Student: The target is a DUF370 domain-containing protein from Bacillaceae: MFIHIGNGNVILSDKIIAMMDYRTISSSSENSEGMLAEFEKDKEAIGSKRNAKSVIITTDKVYYTSVAVSTLKKRENMLSAIRNMEDFTSESE

The starting binder is a nanobody: QVQLVESGGGLVQAGGSLRLSCAASGFTFSIEDMHWYRQAPGKEREWVAAIFAIGGRTHYADSVKGRFTISRDNAKNTVYLQMNSLKPEDTAVYYCNVNVLRGDGPSERYWGQGTQVTVSA

The two are predicted to dock like this:
């Protein structure tokens, strides 16, 4: 199942390791720069940190996006719910 | 009110093992990622490990890979850090961390009080 994460980027939901709030990471005095650096060691970074709200870690990439984590999680849940409704309707009828 | 309470620290010989626990309350534990950090004397706090709510995936700092294992028990609202093959360099105060999602605003960052781990040569 694909998730739109902004700026024309689409990712497979089962490739996602984590979706984290970048605003909290970037604004903290105990900045988790070491954590993000560990993830970026062997992954391609995509998107701009400027005004990013979310960082998405996948198996091979790190994405920065202006879409909030709460919105991304709602998109995933809504797509799953719609698919289940369509499957039910098709099978019953 | 979010609370994180670490326990299980102590004095251990090099090569030994310890298991840390972090009891969590005041938020929906099962949907939040959990982290361990540590801070050695005179050093900045550094990230050690994460366990993600989605898929139960784990990730580690290079310095602890293969020696430390993070795990969680959602029924007990507890995250663990199993530390094996301990080295004097692992001596630090270990902190549990969660960043709790609050609607559309930025997540709120929370820390426990920390538990001391001392590894003697």
């Amino acid at each position: 199942m694909f998730i739109h994460i902004g700026n024309g980027n689409v990712i497979l939901s089962d490739k996602i390791i984590a979706m984290m709030d970048y605003r909290t990471i970037s604004s903290s005095s105990e900045n988790s720069e070491g954590m993000l650096a560990e993830f970026e060691k062997d992954k391609e970074a995509i998107g701009s940190k400027r005004n990013a709200k979310s960082v998405i870690i996948t198996t091979d990439k790190v994405y920065y996006t202006s879409v909030a984590v709460s919105t991304l999680k709602k998109r995933e849940n809504m797509l799953s719910a719609i698919r289940n409704m369509e499957d039910f309707t098709s099978e019953s009828e | 009110q979010v609370q994180l309470v670490e326990s299980g620290g102590g004095l251990v010989q090099a090569g030994g093992s310890l298991r840390l626990s972090c009891a969590a309350s005041g938020f929906t534990f099962s949907i939040e990622d959990m982290h361990w950090y540590r801070q050695a004397p005179g050093k900045e706090r550094e990230w050690v490990a994460a366990i993600f709510a989605i898929g139960g995936r784990t990730h580690y700092a290079d310095s602890v890979k293969g020696r430390f294992t993070i795990s969680r028990d959602n029924a007990k609202n507890t995250v663990y850090l199993q530390m094996n093959s301990l080295k004097p360099e692992d001596t630090a105060v270990y902190y549990c961390n969660v960043n709790v999602l609050r609607g559309d605003g930025p997540s709120e960052r929370y820390w426990g009080q920390g538990t001391q781990v001392t590894v003697s040569a």

How does it sit?

Tutor: Numbering runs sequentially along each chain, without an antibody scheme. The nanobody's CDR3 lies along target D21, R23 and T24, reaching V69 and S70. Binder H35, W47, F52 and H59 cover a hydrophobic patch around target I17, A18, M35 and F39, while framework Y37, R45 and W111 meet target E30 and S32. All structures and effects here are computed predictions, unconfirmed by experiment. This design is our initial reference.

Student: What does D33G do in CDR1?

Tutor: Predicted affinity is lower. Binder D33 only grazes target A18, M19 and M20, yet the variant has no reliable placement. Those contacts explain little; glycine may loosen the loop.

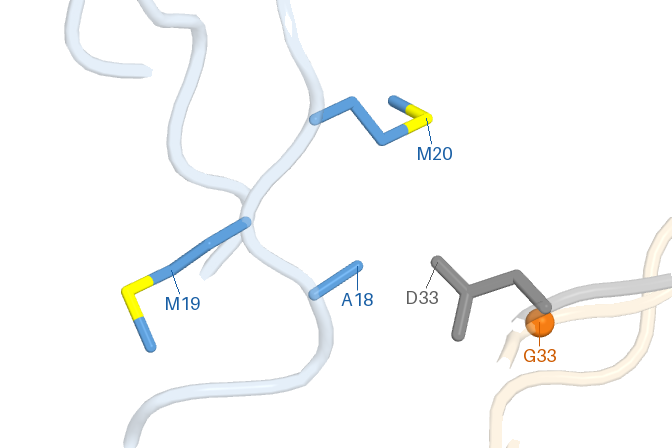
D33G beside target A18, M19 and M20, with the old side chain gray, the new orange and the target blue. Throughout, dashed lines are the polar contacts of just the one model drawn; a bond that most other predictions lack is treated as absent in the text.

Student: And L101M, in CDR3?

Tutor: Predicted affinity is essentially unchanged, so the reference stays. Methionine rests against target V69 and S70, as leucine does, and adds K73. A hydrogen bond to target S70 passes from binder D104 to the backbone of G103. Extra reach apparently brings no net benefit.

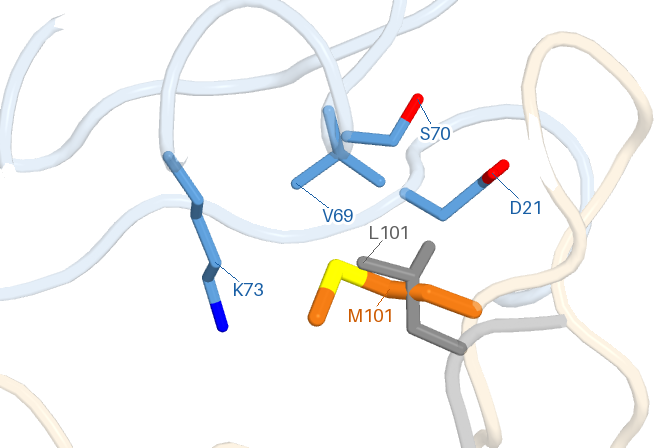
L101M with target V69, S70 and K73.

Student: What about I54F+G105T+P106E+R109N?

Tutor: The calculation strongly disfavors it. In the reference, CDR2's I54 skims target I17 and M19, binder G105 and P106 hold target R23, and binder R109 hydrogen-bonds to target S28 and S32. No dependable pose remains. Replacing glycine and proline could reshape CDR3, but no mutation is isolated.

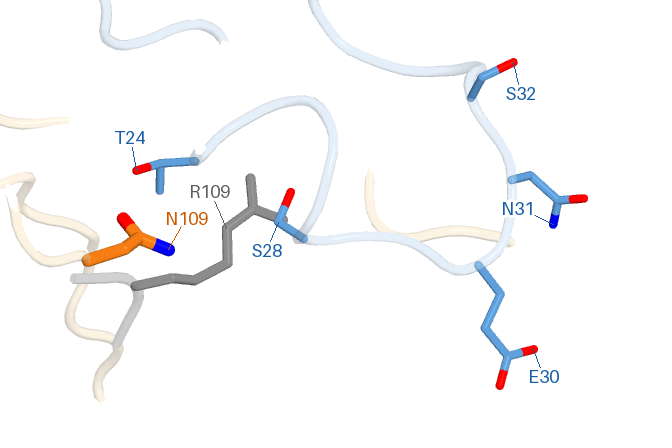
R109N with target S28, E30 and S32.

Student: How does S107N fare?

Tutor: It is expected to reduce affinity sharply. Binder S107 lies against target D21 and T24, hydrogen-bonding to both through its backbone and to D21 through its hydroxyl. With asparagine the complex is uncertain, suggesting too little room for a larger side chain.

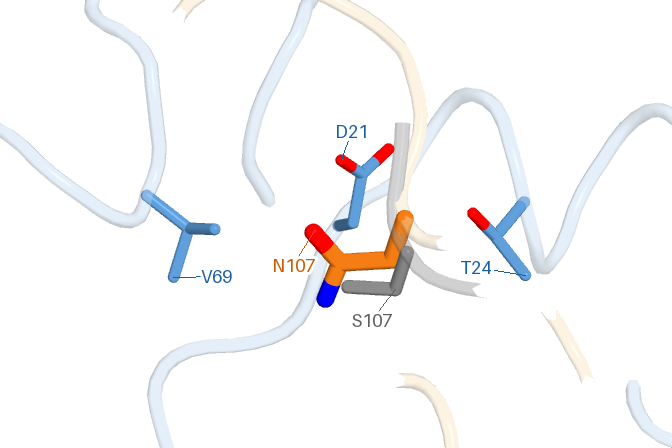
S107N with target D21, T24 and V69.

Student: And F52A+L101I+S107G+R109N?

Tutor: Predicted affinity is far lower, with no convincing pose. Alanine removes the CDR2 ring covering target I17, A18 and F39, while the CDR3 mutations alter residues facing target V69, D21 and S32. Lost packing and a floppier loop could both contribute.

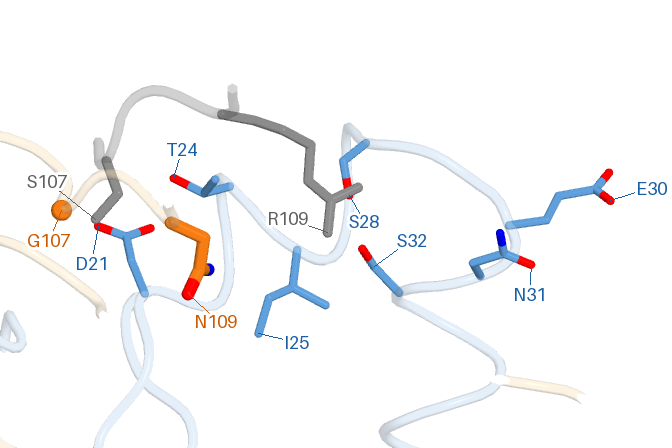
S107G and R109N with target D21, T24, S28 and S32.

Student: What happens with I54P+G103S+S107A+R109Q?

Tutor: It is favored by the calculation and becomes the reference. Binder A107 loses the hydroxyl but keeps the backbone bonds to target D21 and T24. Binder P54 makes no lasting contact, S103 skims target S70 as glycine did, and Q109 trades arginine's hydrogen bonds for a light touch on target T24 and S28. Binder L101 shifts from target S70 to K73, and binder D104 loses its bonds to target R23 and S70. These contacts don't explain the gain, and no single mutation can take credit.

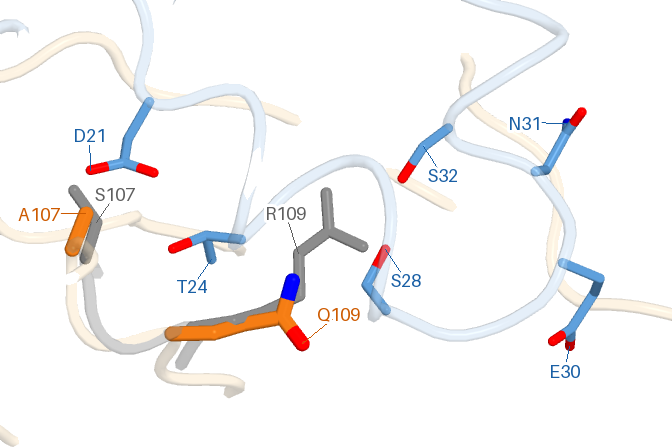
S107A and R109Q with target D21, T24, S28 and S32.

Student: What about D33Y+F52L+N99Y+G105F?

Tutor: Predicted affinity falls steeply, and the nanobody finds no clear placement. Aromatic rings replace binder D33 near target M19, binder N99 against target T24, and binder G105 at target R23. Crowding is plausible, as is poorer coverage of the hydrophobic patch by L52.

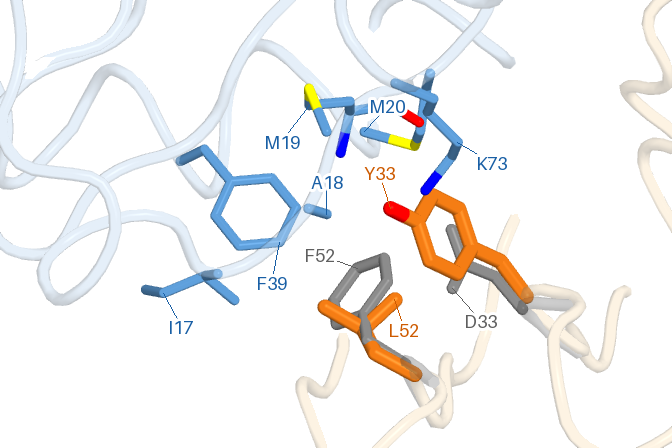
F52L and D33Y overlaid on the reference pose, with target I17, A18, M19, M20 and F39.

Student: And L101N?

Tutor: This is expected to enhance affinity, and it joins the reference. Leucine presses against target V69 and K73, whereas asparagine only brushes them and D21. Framework A61 and D62 gain contacts with target E38. A compact polar residue may suit this partly charged edge.

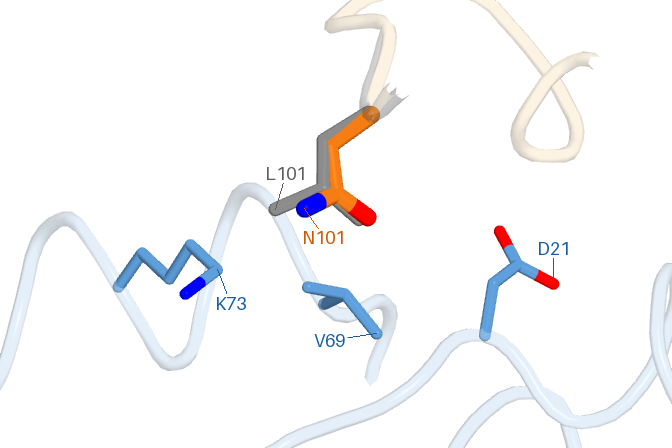
L101N with target D21, V69 and K73.

Student: How about D33E+F52Y+R57K+Q109E?

Tutor: It is heavily disfavored by the calculation. Binder E33 and K57 hydrogen-bond to the target backbone at M19 and D14, and Y52 to target E76. But the pose shifts: Y52 leaves target M20 and F39, binder N99 leaves target T24, and E109 lacks the bonds Q109 now makes to target S28 and S32. The new bonds apparently cannot compensate.

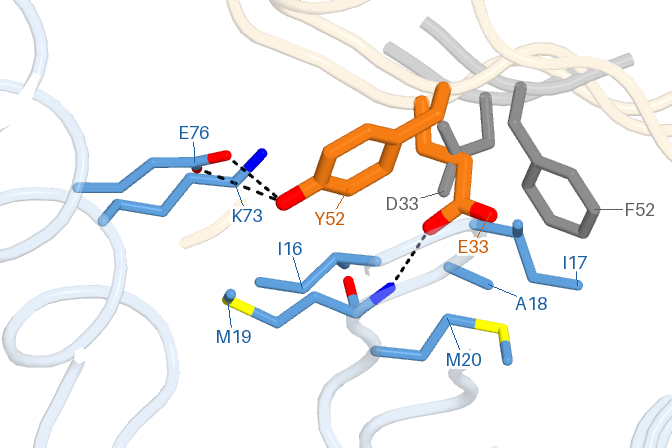
F52Y and D33E with target I17, A18, M19 and E76.

Student: What does D33W+R57L+S103P+A107R do?

Tutor: Predicted affinity is much lower, with no trustworthy pose. Arginine might seem to complement target D21, but binder A107 sits so close that it probably cannot fit. Tryptophan near target M19, altered packing on target I17 and a new CDR3 proline are also suspects.

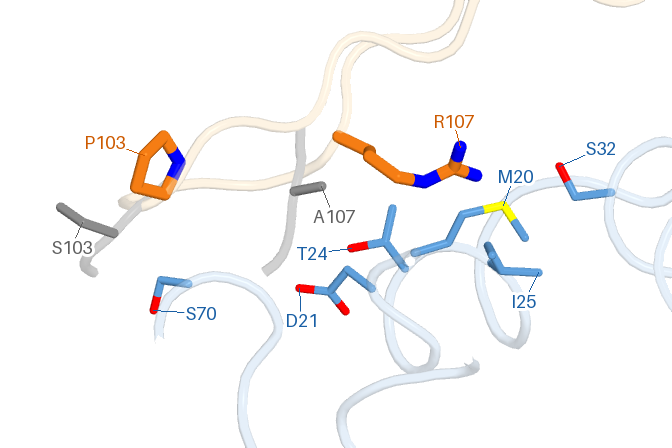
A107R and S103P with target D21, T24 and S70.

Student: And N101G+S103T+P106T+A107S?

Tutor: The calculation strongly disfavors it and settles on no pose. Binder N101 and S103 make only glancing contacts, and serine fits at 107 in the starting design. Removing P106 from against target R23 while adding glycine may leave CDR3 too flexible.

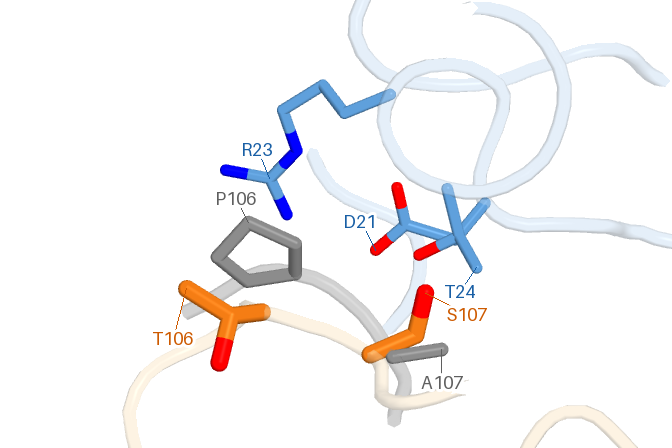
A107S and P106T overlaid on the reference pose, with target D21, R23 and T24.

Student: What about N101R?

Tutor: It is expected to reduce affinity greatly. Asparagine's light contacts give way to an uncertain complex. Since the long but neutral methionine is tolerated in the starting design, arginine's charge or bulky tip near target K73 may be responsible.

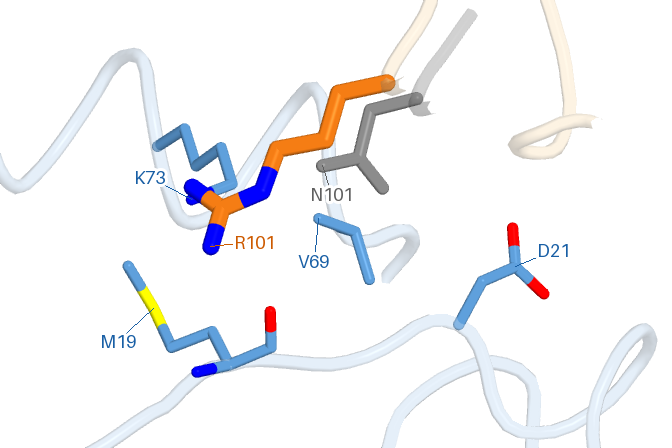
N101R overlaid on the reference pose, with target D21, V69 and K73.

Student: How does D33I+F52P+N101G+A107I compare?

Tutor: Predicted affinity is far lower, without a credible placement. Proline removes F52's ring from target I17, A18, M20 and F39, and branched I107 may obstruct the backbone bonds to target D21 and T24. The mutations' effects cannot be separated.

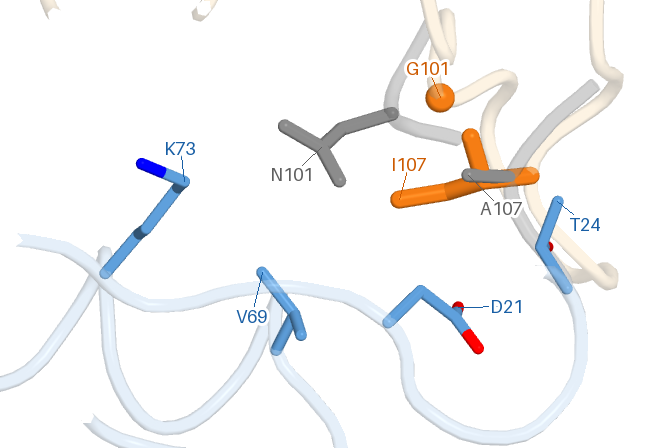
A107I and N101G overlaid on the reference pose, with target D21, T24, V69 and K73.

Student: And R57Y+N101L+A107S+Q109R?

Tutor: It is strongly disfavored by the calculation. Binder Y57 keeps contact with target I17, L101 again lies against target V69 and K73, S107 regains its hydroxyl bond to target D21, and R109 forms a salt bridge with target E30. The contacts don't account for the drop, though three of these mutations undo changes from favored variants.

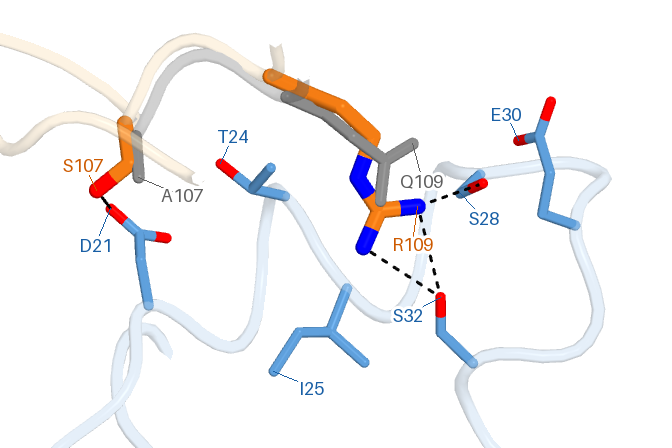
Q109R and A107S with target D21, T24, E30 and S32.

Student: What does F52Y do alone?

Tutor: Predicted affinity is much lower. The ring leaves target I17, A18, M20 and F39 for I16, M19, K73 and E76, hydrogen-bonding to E76. Binder D33 gains a salt bridge to target K73, but binder W47 and A61 lose target E38, and R57 loses target I17. The hydroxyl probably suits the hydrophobic site poorly and draws the ring toward a polar partner.

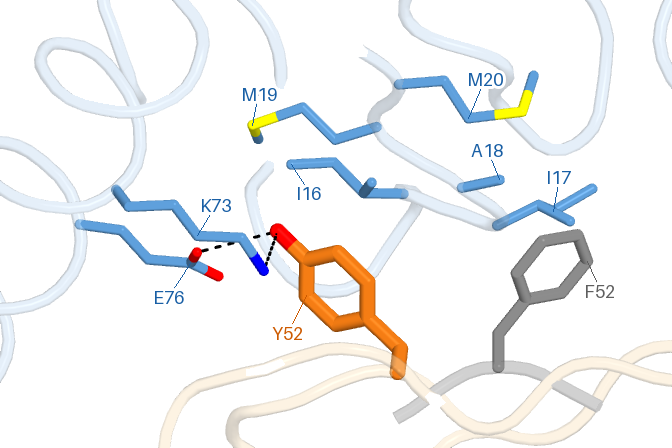
F52Y with target I16, I17, M19, K73 and E76.

Student: And H35L+R57Q+S103N+G105L?

Tutor: It is expected to reduce affinity severely, and no reliable pose emerges. Binder H35 normally rests on target M35, R57 on target I17, and G105 bonds through its backbone to target R23. Disturbing any of these could matter.

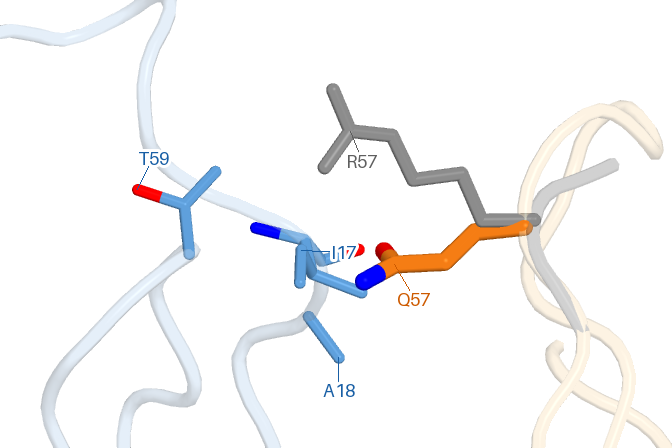
R57Q overlaid on the reference pose, with target I17, A18 and T59.

Student: Which design comes out best overall?

Tutor: The one carrying I54P+L101N+G103S+S107A+R109Q. Its predicted affinity is far higher than the starting design's, and its interface is modelled with moderate confidence.

Its sequence is: QVQLVESGGGLVQAGGSLRLSCAASGFTFSIEDMHWYRQAPGKEREWVAAIFAPGGRTHYADSVKGRFTISRDNAKNTVYLQMNSLKPEDTAVYYCNVNVNRSDGPAEQYWGQGTQVTVSA

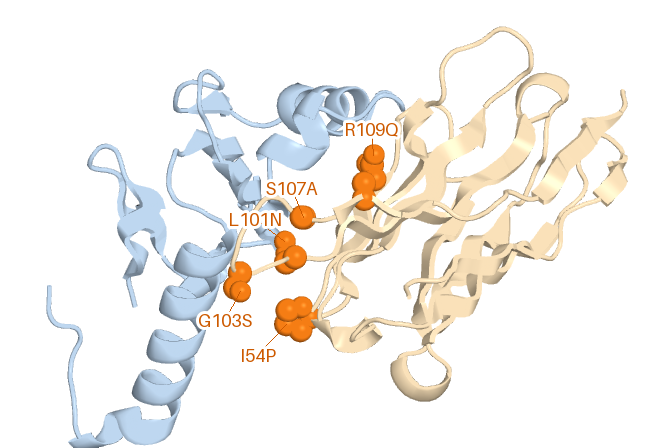
The final complex, target pale blue and binder pale orange, with side chains that differ from the start as orange spheres.

Student: So what does this target want from a binder?

Tutor: The predictions favor phenylalanine at binder position 52, covering target I17, A18, M20 and F39, with binder H35, W47 and H59 extending the packing over target M35 and F39. Framework Y37, R45, D62 and W111 meet target S32, E30 and K41, though no variant tests them.

In CDR3, they favor a backbone lying close along target D21, R23 and T24, with G105, P106 and a small residue at 107. The best design pairs A107 with Q109, which bonds to target S28 and S32, though neither is tested alone. At binder 101, compact, neutral asparagine is preferred.

They argue against tyrosine at 52, arginine at 101, glycine at 33 and larger side chains at 107. Added hydrogen bonds or salt bridges bring no predicted gain here when they come at the cost of the central hydrophobic packing.